Interviewer: The target is chemotaxis protein CheW from a Candidatus Woesearchaeota archaeon.

Target sequence: MDEDQLIIFKLGEEEFGVSIQDVREIITVPEITKIPDVEDYVLGIINLRDKIISIIDIEKKLKLLPDMNTKEKRIIIVEIQGEEIGILVDSCNQVLRLDGKSIDNAPETIIKKIGAGFIKGVGKVEDRLIILLDMEMLLGDHIITVSNNDKPISQKKVSKKTKKSDNKK

Starting minibinder: NYSKKEIEEIKQFLRDLKSQLKERFPDKEGDDNYKLIMELMSDMLENIDKMTSEQIENQLEFILFQIRGFIERQ

The predicted pose of the binder on its target:
């Protein structure tokens, strides 16, 4: 039987899982540098070993109620498409093994709450239900890269300069 | 299901890890991530006799994952 190890985290009272192979590290919440003119669920950026990593508030992105207890909050650094993104979670203190055949379709109540497009399924471990998020669907449009073929921040600023130069011609 | 001897070996492994981290990072005792890792190991040492084999294995993996991340950040 194939087993997959999941990093377990909480958003509110719900337990969520992500494959340990997709997680680079889990850290306490450092000082986050705010970015102007971004979606409200983008908390900002951090500098981690000379890499700029975007930090996403998953509760806000999923339109869940925030947990006001900040002591247990963690940032999970996930790797998506070779790039690192941080997600803010209410707690993260556990690994669980999940048999791949124990993954079922998500119940309708969870789908209504979260949205079907963000859910891979629901895993059962003993008496616990673990919601498996599709991290690529959830985070794929928030990749900040300096080595990516697409340079969204650089393109934004360069496009302004290029248009200014073209006006002189 | 771990034997009493195997439980003592796991306890000693955790004690050795705590010692190695203290020796390697003497200036990090105030770091929140360092404190978290030390607390995870201390809590496991206190409770391992009450844990199932699956709980032990899962908690070891989490602790080692956290230590790897801490070391790589240094």
């Amino acid at each position: 039987m194939d087993e997959d190890q999941l990093i377990i985290f909480k958003l509110g009272e719900e337990e969520f899982g992500v494959s340990i192979q997709d997680v680079r590290e889990i850290i306490t919440v450092p000082e986050i540098t705010k970015i102007p003119d971004v979606e409200d669920y983008v908390l900002g950026i951090i500098n981690l070993r000379d890499k700029i990593i975007s930090i996403i508030d998953i509760e806000k992105k999923l339109k869940l109620l925030p947990d006001m207890n900040t002591k247990e909050k963690r940032i999970i650094i996930v790797e998506i498409q070779g790039e690192e993104i941080g997600i803010l979670v209410d707690s993260c203190n556990q690994v669980l093994r999940l048999d791949g055949k124990s993954i079922d379709n998500a119940p309708e109540t969870i789908i209504k709450k979260i949205g079907a497009g963000f859910i891979k399924g629901v895993g059962k471990v003993e008496d616990r239900l673990i919601i498996l998020l599709d991290m690529e669907m959830l985070l794929g449009d928030h990749i900040i890269t300096v080595s990516n073929n697409d340079k969204p921040i650089s393109q934004k600023k360069v496009s302004k300069k290029t248009k200014k130069s073209d006006n002189k011609k | 299901n771990y034997s009493k001897k195997e439980i003592e070996e796991i306890k000693q492994f955790l004690r050795d890890l705590k010692s190695q981290l203290k020796e390697r990072f003497p200036d990090k005792e105030g770091d929140d991530n360092y404190k978290l890792i030390m607390e995870l190991m201390s809590d496991m040492l206190e409770n391992i006799d009450k844990m199932t084999s699956e709980q032990i294995e899962n908690q070891l993996e989490f602790i080692l994952f956290q230590i790897r991340g801490f070391i790589e950040r240094q």

All structures and binding effects discussed here are computed, not measured.

Could the binder mutation Glu61→Thr cost it some of its grip on the target?

Designer: No, the predicted grip tightens greatly. Glu61, on helix 3, only grazes target Gln5 and Arg97, whereas threonine rests against target Val95, plausibly through its methyl group. Binder Arg68 also gains a hydrogen bond to the backbone of target Arg24, and binder Arg73 meets target Arg49. This becomes the best design so far.

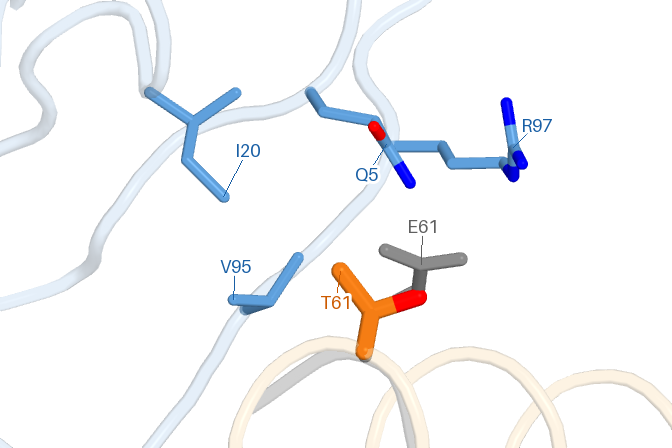
Glu61→Thr near target Gln5, Val95 and Arg97, with the old side chain gray, the new one orange and target residues blue. Dashes in these pictures mark polar contacts in a single prediction; a bond that most other predictions lack is treated as absent in the text.

Interviewer: How does a candidate adding Asn33→Ser and Phe65→Ile bind by comparison?

Designer: Far more weakly, by prediction, with no reliable placement on the target. Asn33, on helix 2, hydrogen-bonds to target Thr28, while Phe65, on helix 3, lies against target Ile20, Val23, Glu25 and Ile26. Serine may fall short of those bonds, and isoleucine may cover too little surface. Neither is kept.

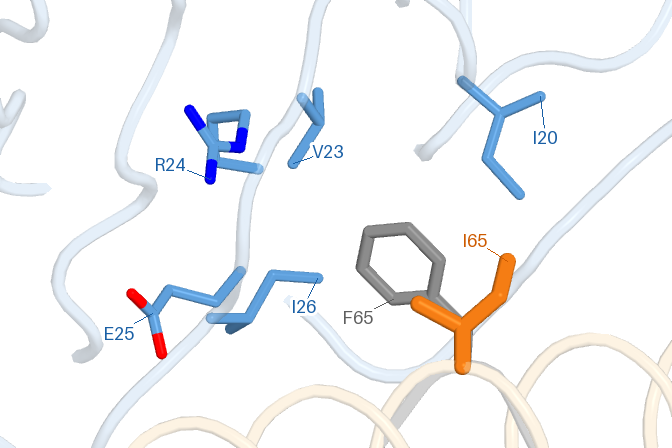
Phe65→Ile laid onto the earlier pose, near target Ile20, Val23 and Ile26.

Interviewer: What is the verdict on Glu54→Asp with Phe65→Leu?

Designer: Strongly detrimental in the model, which finds no convincing complex. Glu54, on helix 3, sits near the like-charged target Glu126, and aspartate keeps that charge. Leucine is hydrophobic but lacks the broad ring that covers target Ile20 and Val23. Either mutation could be responsible.

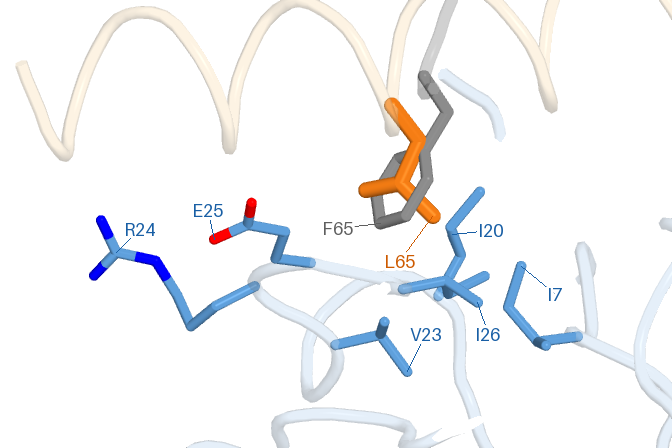
Phe65→Leu near target Ile7, Ile20, Val23 and Ile26.

Interviewer: If a candidate with Phe65→Leu and Arg68→Tyr were made, would it lose grip?

Designer: Yes, its grip is expected to loosen sharply, and its position becomes uncertain. It replaces both the ring at 65 and the helix 3 arginine that bonds to the backbone of target Arg24. Repeated losses with smaller side chains at 65 suggest the ring matters, although each comes with another mutation.

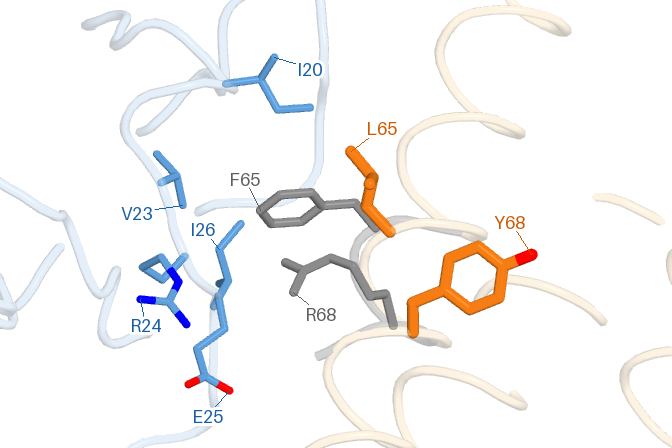
Phe65→Leu and Arg68→Tyr laid onto the earlier pose, near target Ile20, Val23 and Arg24.

Interviewer: Could Asn58→Ser with Gln66→Trp weaken the hold?

Designer: Yes, the predicted hold is far weaker, with no dependable bound arrangement. On helix 3, Asn58 touches target Val95 and Gln66 hydrogen-bonds to the backbone of target Ile26. Serine offers less surface, and tryptophan may be too bulky where a slim amide reaches the backbone.

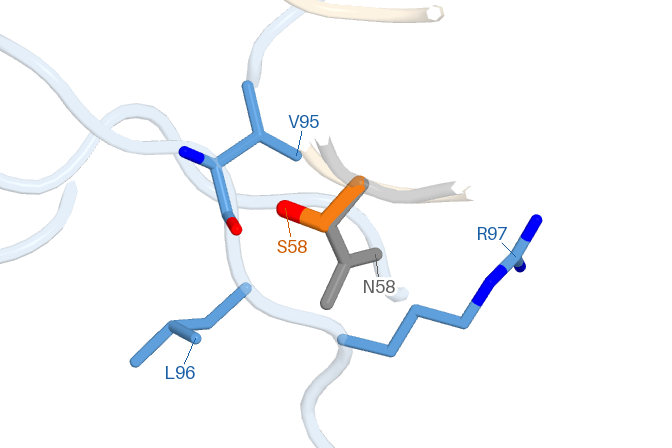
Asn58→Ser laid onto the earlier pose, near target Val95, Leu96 and Arg97.

Interviewer: Describe how Phe62→Tyr binds compared with the best design so far.

Designer: It is predicted to bind more weakly. Phe62, on helix 3, nestles against target Ile26, Asn93, Gln94 and Val95. Tyrosine keeps these, adds target Ile7 and Cys92, and hydrogen-bonds to the latter's backbone. The contacts therefore don't explain the loss, though burying a hydroxyl may cost more than its bond repays.

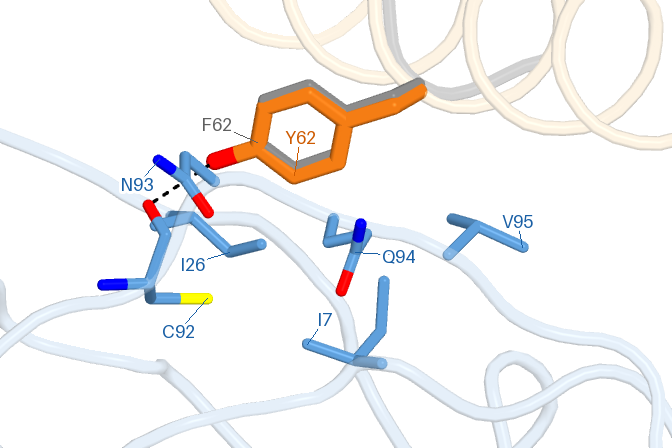
Phe62→Tyr near target Ile7, Ile26, Cys92 and Val95.

Interviewer: Your verdict on Asn58→Val together with Phe62→Tyr?

Designer: Highly detrimental, as computed, leaving no trustworthy complex. Tyrosine alone does less harm, so valine seems to add to the damage. Although position 58 adjoins the hydrophobic target Val95, a side chain branching so near the backbone may fit poorly or unsettle the helix.

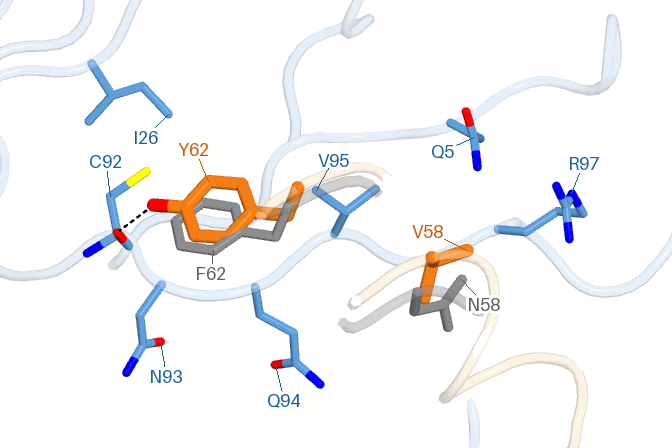
Phe62→Tyr and Asn58→Val near target Ile26, Asn93, Gln94 and Val95.

Interviewer: Would a candidate with only Phe62→His lose grip?

Designer: Yes, the modelled grip loosens greatly, and the binder cannot be placed with confidence. Histidine is smaller and more polar than phenylalanine, probably a poor match for target Ile26 and Val95. Taken with tyrosine, it suggests this site prefers a wholly nonpolar ring.

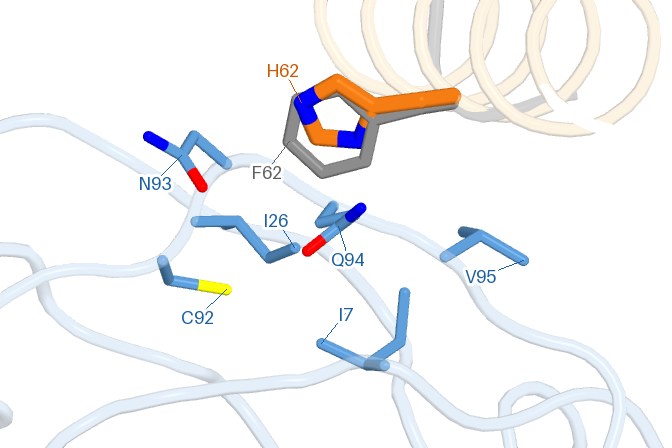
Phe62→His laid onto the earlier pose, near target Ile7, Ile26 and Val95.

Interviewer: Could Thr61→Ser with Gln66→Arg cost some grip?

Designer: Yes, a great deal in the prediction, and no clear binding mode remains. Serine lacks the methyl group that may help Thr61 meet target Val95. Arginine brings length and charge where Gln66 bonds to the backbone of target Ile26. Their effects can't be separated.

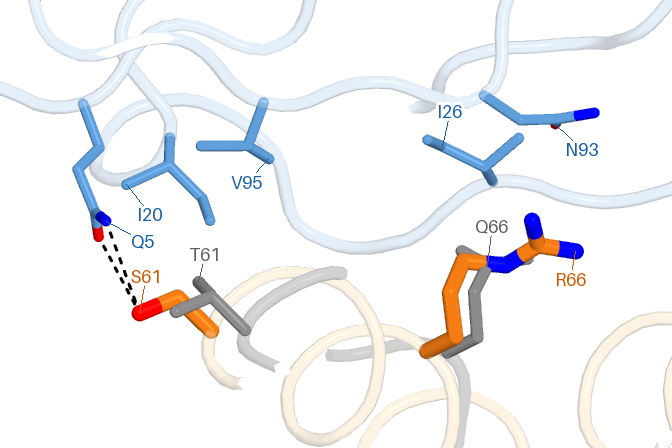
Thr61→Ser and Gln66→Arg near target Gln5, Ile26 and Val95.

Interviewer: How does the candidate with Asp32→Asn and Asn33→Glu compare?

Designer: Its computed binding is much weaker, with no settled position. On helix 2, Asp32 touches target Thr28, and Asn33 bonds to that threonine while leaning on target Ile27. Moving the negative charge along by a residue and lengthening side chain 33 may disturb this arrangement.

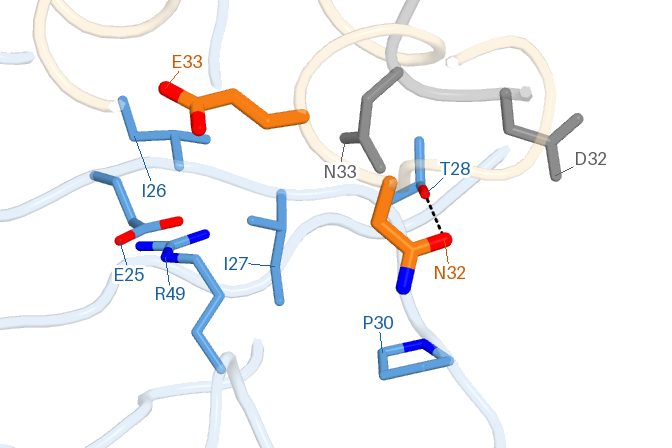
Asn33→Glu and Asp32→Asn near target Glu25, Ile27, Thr28 and Arg49.

Interviewer: And the verdict on Gln20→Glu with Asn33→Asp?

Designer: Beneficial, by prediction, and both are carried forward. Position 20, on helix 1, has no lasting target contact before or after. Asp33, shaped like asparagine, keeps the hydrogen bonds to target Thr28 but leaves target Ile27. Binder Glu54 is no longer close to target Glu126, perhaps easing repulsion, and binder Arg73 stops resting against target Glu25. These contacts don't clearly explain the gain, and neither mutation can take sole credit.

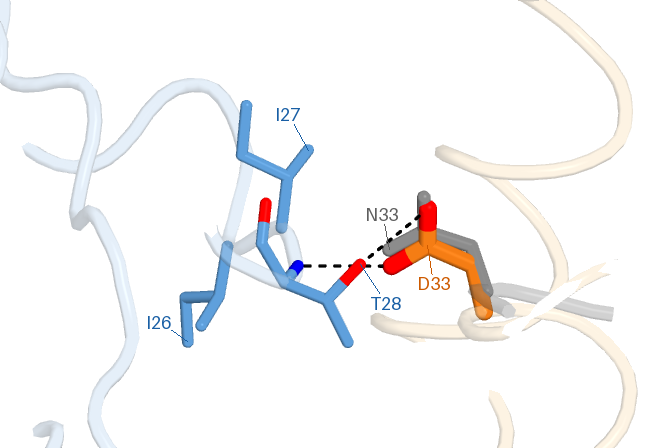
Asn33→Asp near target Ile26, Ile27 and Thr28.

Interviewer: If Asp33→Gln and Thr61→Glu were made next, would the binder lose grip?

Designer: No, its grip is expected to tighten, making this the best design so far. The binder shifts on the target. Gln33 gives up the bonds to target Thr28 and lies against target Glu25. Where Thr61 has come to make only glancing contacts, Glu61 hydrogen-bonds to target Gln5, rests on target Val95 and forms a salt bridge with target Arg97.

Elsewhere, binder Asp31 pairs with target Arg49, while binder Asp32 meets target Ile27 and trades its packing against target Thr28 for a bond between their backbones. Binder Phe65 loses touch with target Glu25 and Ile26. Glutamate is the starting residue at 61, so its value seems to depend on context, with the shift perhaps bringing its polar partners within reach.

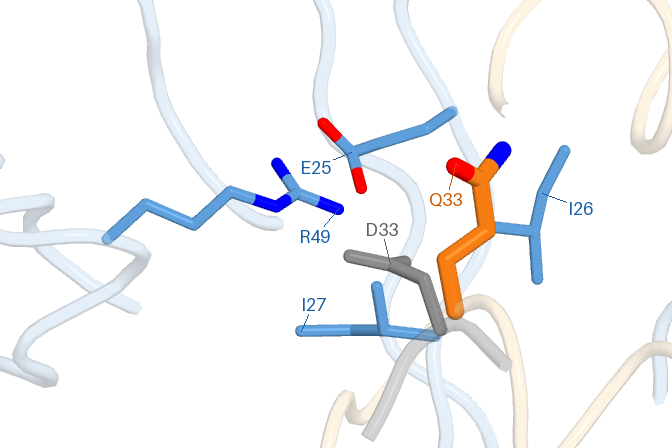
Asp33→Gln with the old binder laid onto the new pose, near target Glu25, Ile27 and Arg49.

Interviewer: Could Glu54→Met with Phe65→Trp loosen that grip?

Designer: No, the predicted grip stays about the same. Methionine removes a like charge near target Glu126 and touches both it and target Val125. Tryptophan keeps the contacts with target Ile7, Ile20 and Val23 and adds target Ile26. These apparent gains bring no clear advantage, so neither mutation is kept.

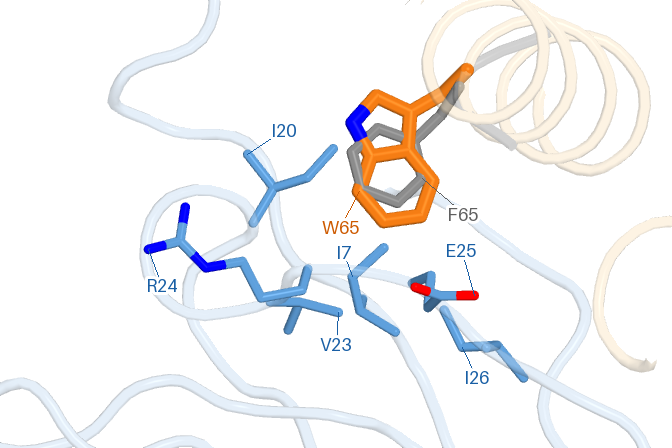
Phe65→Trp near target Ile7, Ile20, Val23 and Ile26.

Interviewer: Describe how Phe65→Trp alone compares with the best design so far.

Designer: It binds about equally well in the model. The larger ring again reaches target Ile26, and binder Arg73 no longer sits near the like-charged target Arg24. This hydrophobic patch seems to accept extra bulk without rewarding it, so Phe65 stays.

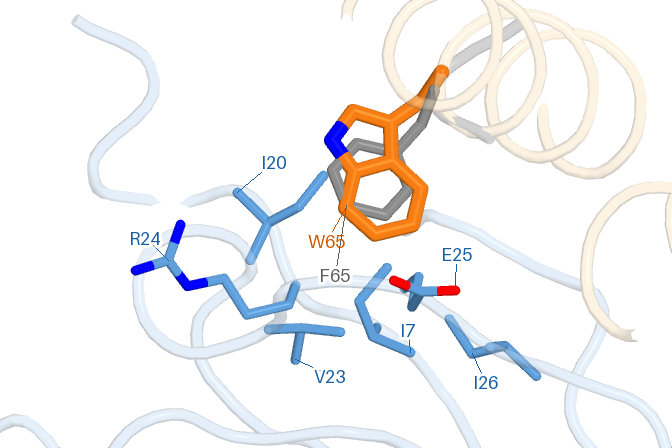
Phe65→Trp beside target Ile7, Ile20, Val23, Arg24 and Ile26.

Interviewer: What is the verdict on Phe65→Trp with Gln66→Asn?

Designer: Roughly neutral, as predicted, and the pair is not adopted. Tryptophan adds target Ile26 as before, while the shorter Asn66 only brushes that residue and loses the bond to its backbone. Binder Leu40 gains contact with target Asn93, binder Leu36 leaves target Thr28, and binder Arg73 parts from target Arg24. The bond from 66 thus looks dispensable, at least alongside tryptophan.

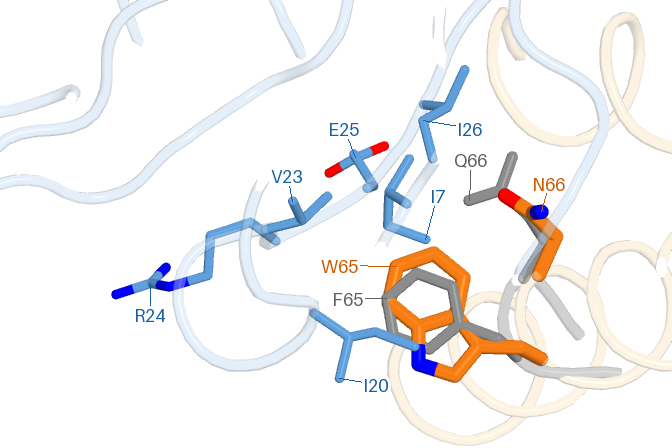
Phe65→Trp and Gln66→Asn near target Ile7, Ile20, Val23 and Ile26.

Interviewer: Would a candidate with Leu36→Ile and Gln59→Lys lose grip?

Designer: Yes, the computed grip loosens drastically, and no credible complex emerges. Leu36, on helix 2, fits against target Ile26, Ile27, Thr28 and Arg74, while Gln59, on helix 3, touches target Asn93. Isoleucine's different branching may spoil the fit, or lysine's charge may be unwelcome.

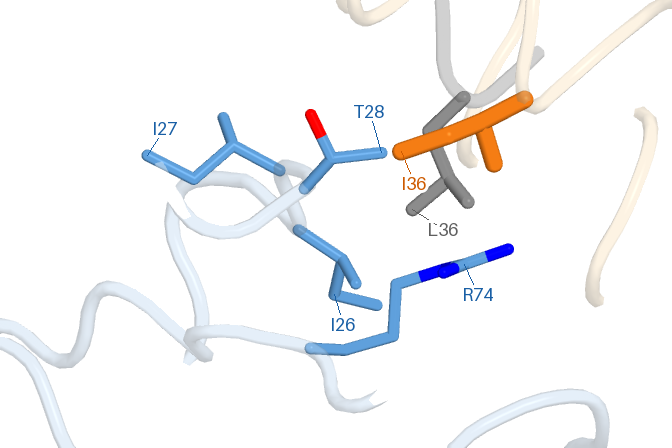
Leu36→Ile near target Ile26, Ile27, Thr28 and Arg74.

Interviewer: Which design is best overall?

Designer: The candidate that introduces Asp33→Gln and Thr61→Glu. It is predicted to bind far better than the start, although its net mutations are just Gln20→Glu and Asn33→Gln.

Final sequence: NYSKKEIEEIKQFLRDLKSELKERFPDKEGDDQYKLIMELMSDMLENIDKMTSEQIENQLEFILFQIRGFIERQ

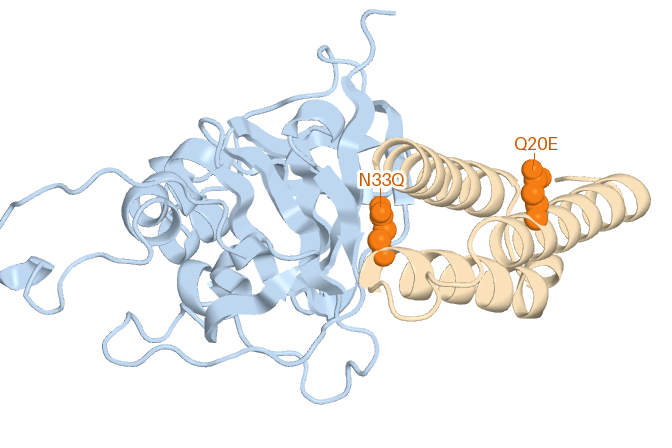
The final complex, with the target pale blue, the binder pale orange and the side chains from Gln20→Glu and Asn33→Gln as orange spheres.

Interviewer: What does this target want from a binder?

Designer: The predictions favor a hydrophobic center on helix 3: phenylalanine at 62 against target Ile7, Ile26 and Cys92 through Val95, and phenylalanine or tryptophan at 65 over target Ile7, Ile20 and Val23. From helix 2, Leu36 covers target Ile26 through Thr28.

Around that center, the favored design pairs binder Asp31, Glu39 and Glu61 with target Arg49, Arg74 and Arg97, respectively, and binder Arg73 with target Glu25. Binder Asp32, Asn58 and Gln66 hydrogen-bond to the target's backbone. Positions 33 and 61 are best considered together, with glutamine and glutamate the preferred pair among those tried.

The predictions argue against more polar rings at 62. Less certainly, because the mutations come in pairs, they disfavor smaller aliphatic residues at 65, tryptophan or arginine at 66, serine or valine at 58, and isoleucine at 36 combined with lysine at 59.